Client: The target is a CENP-V/GFA domain-containing protein from Gammaproteobacteria: MRYIGSCHCQKIKFACEFELKQPTICNCSYCTKRHTILHIVDEIKIYEGKKDLTSYTFNKMKGVHHFCKHCGIFIYSIPPEPIYPYAISLCTLDKCDWEHLPLFHFEGRSL

The starting binder is a nanobody: QVQLVESGGGLVQPGRSLRLSCAASGYTGDFILMAWYRQAPGKQRELVASILSSGRPLYADSVKGRFTISRDNGKNTVYLQMNSLKPEDTAVYYCNVLNSRYWGQGTQVTVSS

Here is the predicted structure of the unmutated complex.
Amino acid sequence: MRYIGSCHCQKIKFACEFELKQPTICNCSYCTKRHTILHIVDEIKIYEGKKDLTSYTFNKMKGVHHFCKHCGIFIYSIPPEPIYPYAISLCTLDKCDWEHLPLFHFEGRSL
Amino acid sequence: QVQLVESGGGLVQPGRSLRLSCAASGYTGDFILMAWYRQAPGKQRELVASILSSGRPLYADSVKGRFTISRDNGKNTVYLQMNSLKPEDTAVYYCNVLNSRYWGQGTQVTVSS
């Protein structure tokens, strides 16, 4: 299914196509503060505001987290190992009904 | 909790083939990602291949063109068809579902001339 998403200030607009299967919550030190619902996707296409993305890394390059430099909304991350290409925030997507699926609890603090 | 059971390993001659299987359970939804790793004696565990529930695979360069990962949607089962096996493929093979904490016992693959 194709989804359209954006940050709060609307400067960044993106699309992704995936089957909604495993909404994920992570308990690592970063995710407990930013609080979002993650999902693995094959690709993400930034249609507007690519220059408005900035990034954050920690804990010896565990992954690269991309967010809007203006409003702070997390958009997507690239994992530290190439096991999958991207994870996105389901909370930024229009018409995404992830709330009816069981959450997968990823043990990020054990890494 | 997540449980992983690998099978299909064995001792084979170079150039031969093996098919590995892994059953994953312990999550009420579908696993979005399933993967195969391997660990040779004295080496770090390394990614061999991964597959999304869409069927899209990813391979390590060392196995590309020789190994094929696949999955049975609805059974949470992942497979690894290993063709043209080489002595350097000798390792314990593990499957995983994007959870570095839970690993099975693995299955031994030995390729010897």

What is the site like?

Consultant: It spans strands and loops, with hydrophobic target residues I40, I83, Y84 and F104 alongside polar K21, Q22 and D42. Numbering is sequential along each chain, with no antibody scheme. Every structure and outcome here is computed, and none is measured.

Client: If the binder acquires I32W in CDR1, which way does predicted binding move?

Consultant: Downward. I32 rests against target K21, Q22, H39 and I40, and its backbone hydrogen-bonds to Q22. Tryptophan yields no reliable pose, perhaps because it is too bulky there.

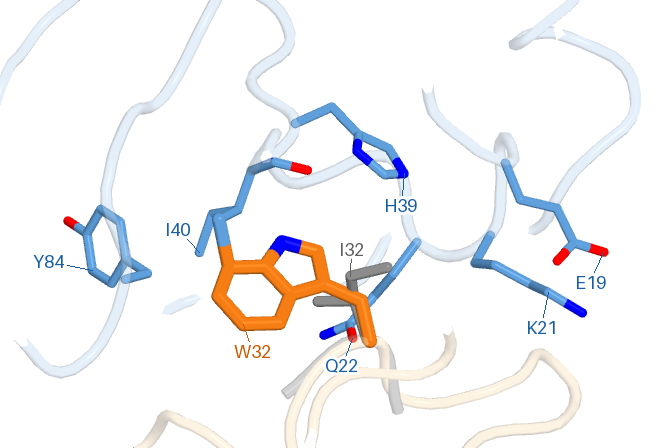
I32W near target K21, Q22, H39 and I40, with the old side chain gray, the new one orange and the target blue. Dashes in these pictures mark polar contacts in a single prediction; only those that persist from model to model count as bonds in the text.

Client: Does L33V, next door, give a firmer predicted hold?

Consultant: No, about the same. L33 touches target I40, I83 and Y84, while the shorter valine keeps only I40. Binder I32 also loses target H39. These losses appear tolerable.

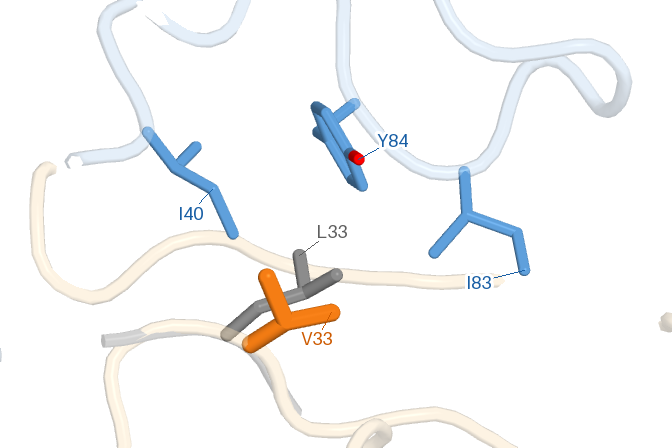
L33V with target I40, I83 and Y84.

Client: Is the N99Y variant, in CDR3, predicted to bind worse?

Consultant: Yes. N99 only grazes target F104 and F106. An aromatic partner might seem suitable, but tyrosine leaves the binding pose uncertain.

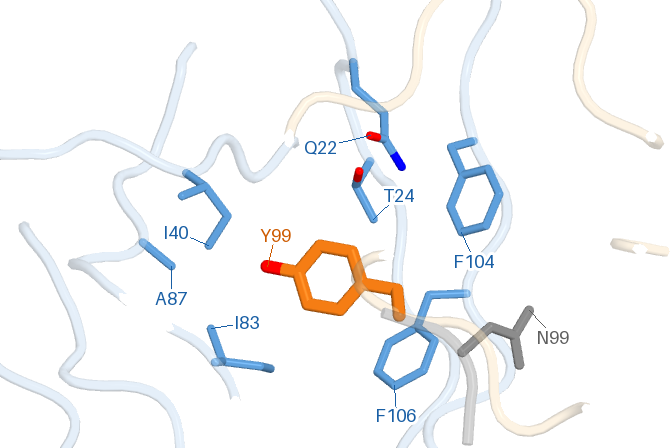
N99Y near target F104 and F106.

Client: Where do Y27F, T28H and I32F, all in CDR1, send predicted binding?

Consultant: Down, with no dependable pose. Y27 lies against target Q22 and F104 and hydrogen-bonds to the backbone of P102, which binder T28 brushes. The variant removes a hydroxyl and adds two rings, so no single change can be blamed.

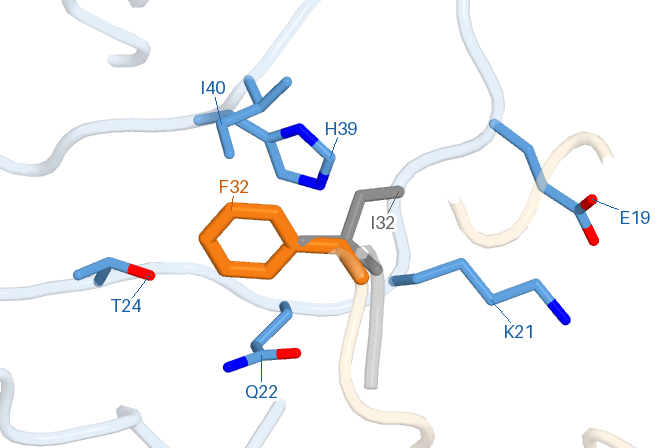
I32F near target K21, Q22, H39 and I40.

Client: Is the target expected to be held more firmly with L98Y?

Consultant: No, less firmly. This CDR3 leucine meets target I40, and tyrosine gives no trustworthy pose. Its larger, rigid ring may fit poorly.

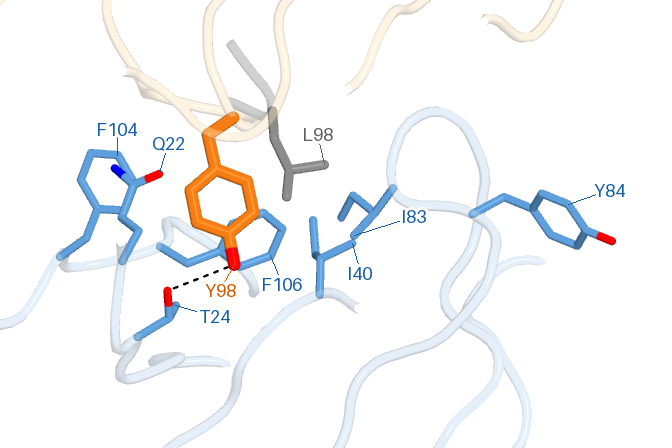
L98Y near target I40, Y84 and F106.

Client: Is S53W, in CDR2, worse in the predictions?

Consultant: No, far better, and it becomes the current lead. Serine touches only target K21, whereas tryptophan spans E19 and K21, plausibly covering the hydrocarbon stretches of those charged side chains. Binder V2 also gains packing with target F104, and binder D30 with K21.

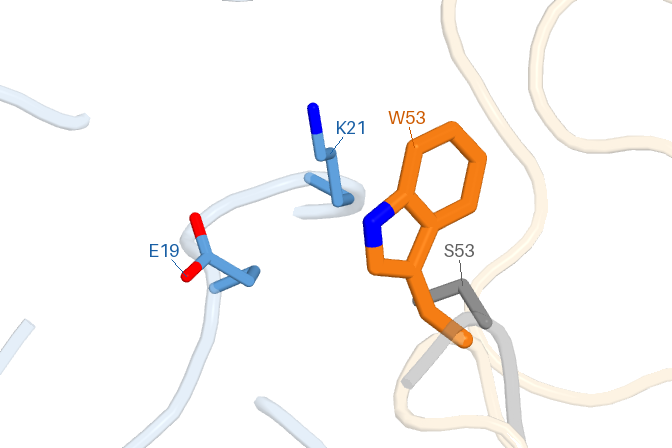
S53W with target E19 and K21.

Client: Suppose the current lead takes Y27G, L98F and S100A. Which way does the prediction go?

Consultant: Downward. Glycine gives up Y27's hold on target Q22, P102 and F104. F98 reaches target I40, Y84 and F106, A100 makes only glancing contact, and binder W53 trades packing on target E19 for a hydrogen bond. Losing Y27 may outweigh the gains, though it isn't isolated.

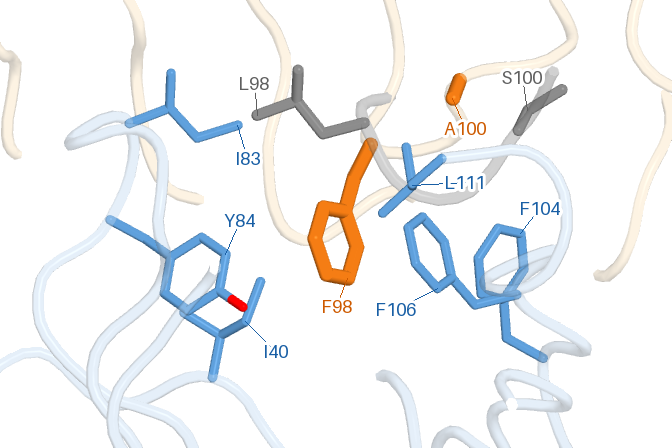
L98F and S100A near target I40, Y84, F106 and L111.

Client: Does R101K, in CDR3, tighten predicted binding?

Consultant: No, it is about as firm, so the current lead stays. Both side chains are long and positive, and both lie against target E107.

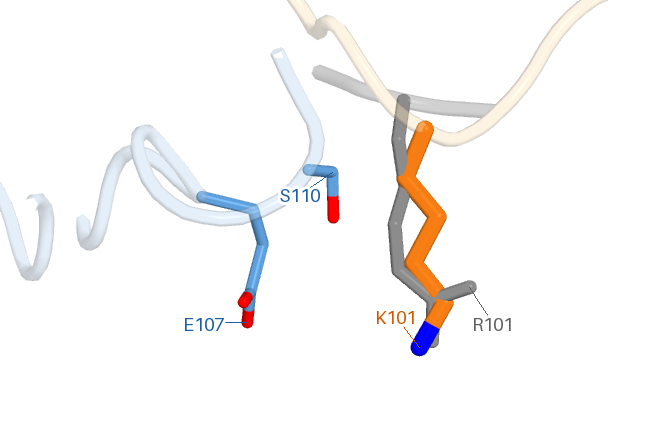
R101K with target E107 and S110.

Client: Is G29Y, in CDR1, predicted to be worse?

Consultant: Yes, far worse. Glycine skims target P102, and tyrosine settles against P102 and F104. However, binder Y27 loses target Q22 and its P102 hydrogen bond, and binder V2 loses F104. The new ring seems to displace useful neighbors.

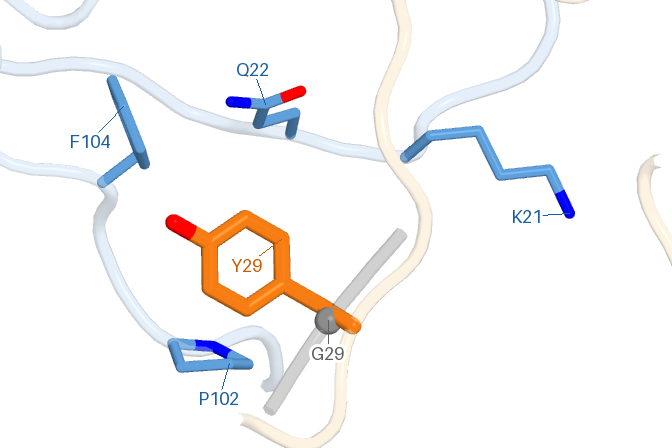
G29Y near target Q22, P102 and F104.

Client: What would T28A, I32V and N99M together do to predicted binding?

Consultant: Raise it, so all three enter the current lead. A28 sits closer on target P102. V32 keeps the backbone bond to target Q22 and packs on Q22 and I40. Position 99 shifts from target F106 to I83, a reasonable partner for greasy methionine. Binder D30 loses its salt bridge to target K21. The credit belongs to the set.

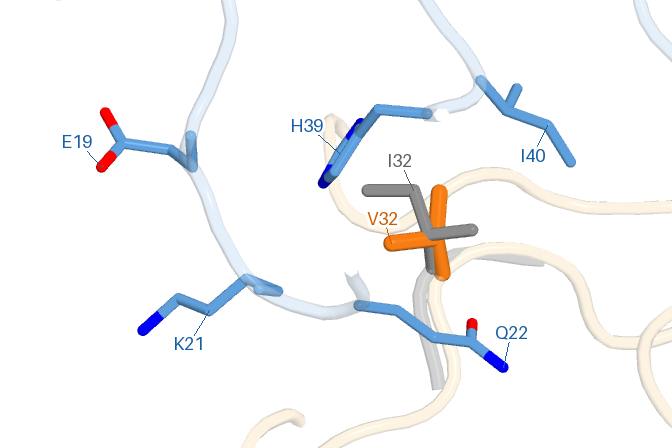
I32V near target K21, Q22, H39 and I40.

Client: Is the computed grip firmer with L33I?

Consultant: No, weaker. Isoleucine touches the same target I40, I83 and Y84, while target F106 swaps binder L98 for M99. The contacts don't explain the drop.

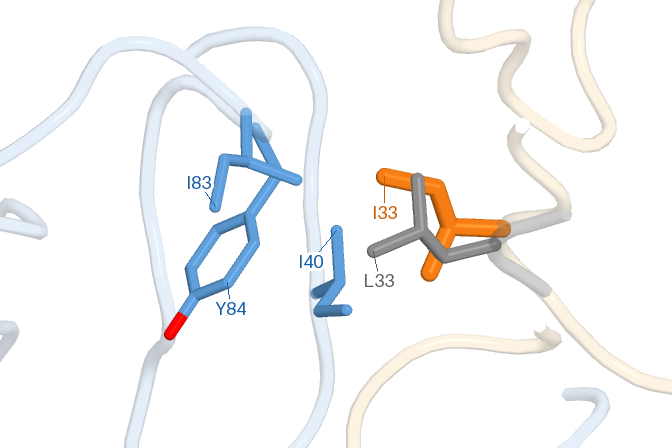
L33I with target I40, I83 and Y84.

Client: Is F31R, in CDR1, expected to bind worse than the current lead?

Consultant: Yes, far worse. F31 rests on target F104, and arginine gives no credible pose. A charge probably cannot replace that aromatic packing.

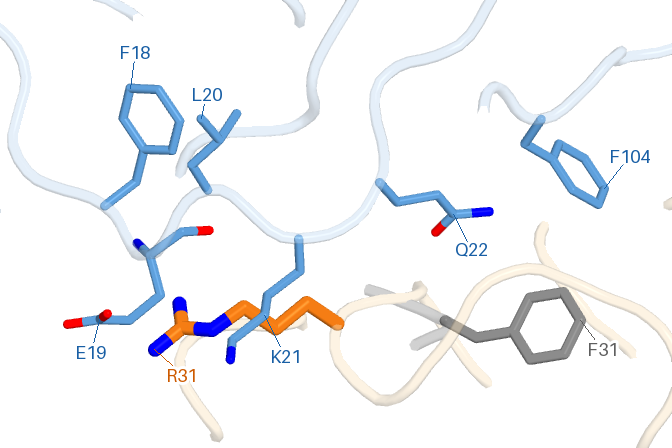
F31R, laid onto the earlier design's pose, near target K21, Q22 and F104.

Client: With Y27S plus L52A and R56K in CDR2, where does predicted binding go?

Consultant: Far down. S27 has no lasting target contact, and binder V2, A28 and F31 lose their packing on target F104 or P102. A52 retreats from target D42 as K56 moves closer. Stripping Y27 again accompanies a loss, but the other changes may contribute.

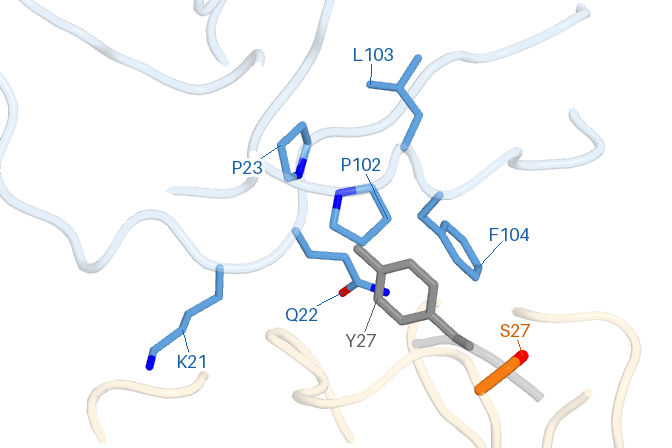
Y27S near target Q22, P102 and F104.

Client: Does L52G alone give a firmer modelled hold?

Consultant: No, a looser one. Leucine leans on target D42, glycine offers no side chain, and binder V32 loses target I40. Some bulk at 52 seems useful.

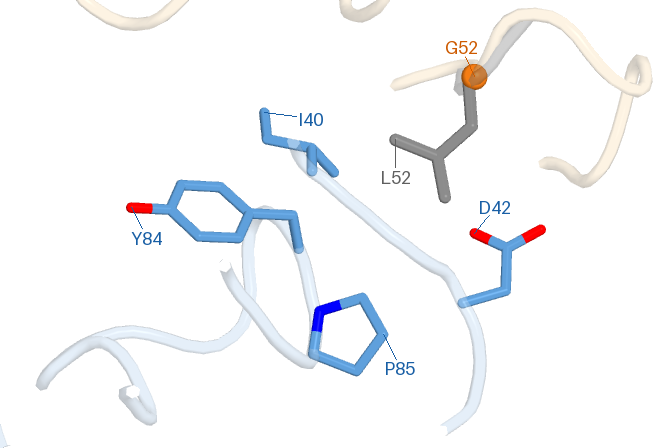
L52G near target I40, D42 and P85.

Client: Is L58Y, in CDR2, predicted to be worse?

Consultant: No, better, and it joins the current lead. Leucine hardly reaches target P82, while tyrosine packs against it, and aromatic rings often suit proline. Binder L52, L98 and M99 also gain target I40, T24 and Y84, respectively.

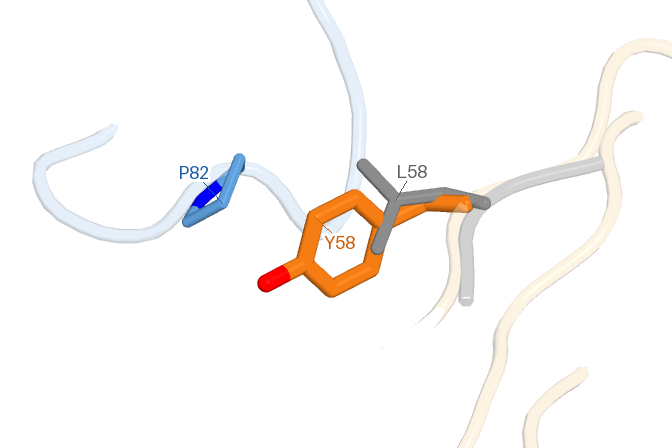
L58Y with target P82.

Client: Which way would S100F, in CDR3, move predicted binding?

Consultant: Probably nowhere, so it isn't kept. Serine brushes target F106, and phenylalanine reaches L111. Binder L98 trades target T24 and I40 for Y84, and target F104 gains binder M99 but loses V2. The gains and losses may cancel.

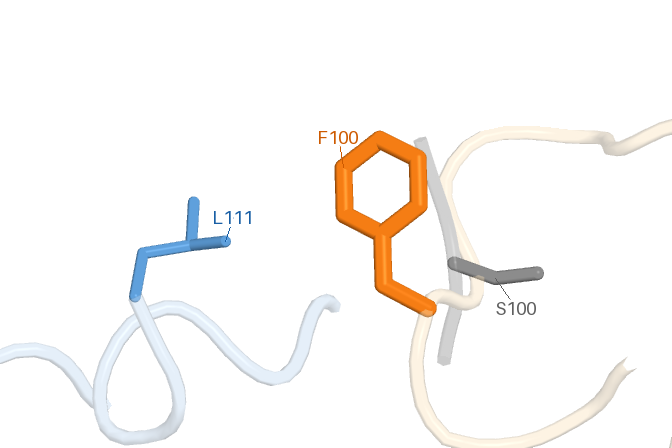
S100F with target L111.

Client: Is the target predicted to be bound more firmly with M99Y?

Consultant: No, less firmly. Methionine now touches target I83, Y84 and F106. Tyrosine keeps F106 but exchanges the others for T24 and F104, while binder L98 loses T24 and binder R101 loses target E107. As with N99Y, the ring may be too bulky or rigid.

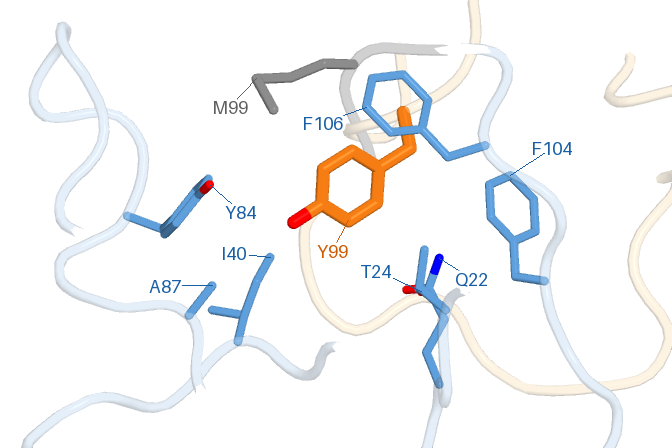
M99Y near target T24, Y84, F104 and F106.

Client: Which design is best overall, and what does this target want?

Consultant: The best carries T28A, I32V, S53W, L58Y and N99M. It is predicted to bind far better than the start, with a confidently modelled interface: QVQLVESGGGLVQPGRSLRLSCAASGYAGDFVLMAWYRQAPGKQRELVASILWSGRPYYADSVKGRFTISRDNGKNTVYLQMNSLKPEDTAVYYCNVLMSRYWGQGTQVTVSS

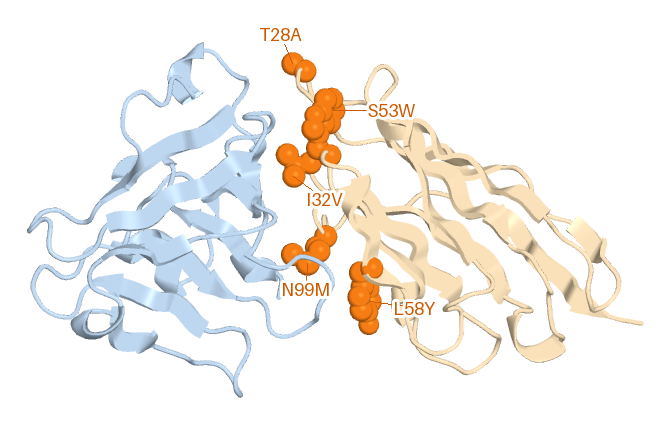
The final complex, target pale blue and binder pale orange, with side chains that differ from the start as orange spheres.

Consultant: The predictions favor aromatic binder residues at Y27 and F31 around target F104, W53 over target E19 and K21, and Y58 against target P82. Around target I40, I83 and Y84, they favor aliphatic or flexible side chains: binder V32, L33, L52, L98 and M99. The model also retains hydrogen bonds from binder Y27, V32 and S50 to target P102, Q22 and I83, and from binder S54 and R56 to target D42.

On the binder, avoid tyrosine at 29, 98 or 99, tryptophan at 32, isoleucine at 33, arginine at 31 and glycine at 52, and be wary of shrinking Y27. Added bulk is predicted to help where it reaches more target surface without dislodging its neighbors.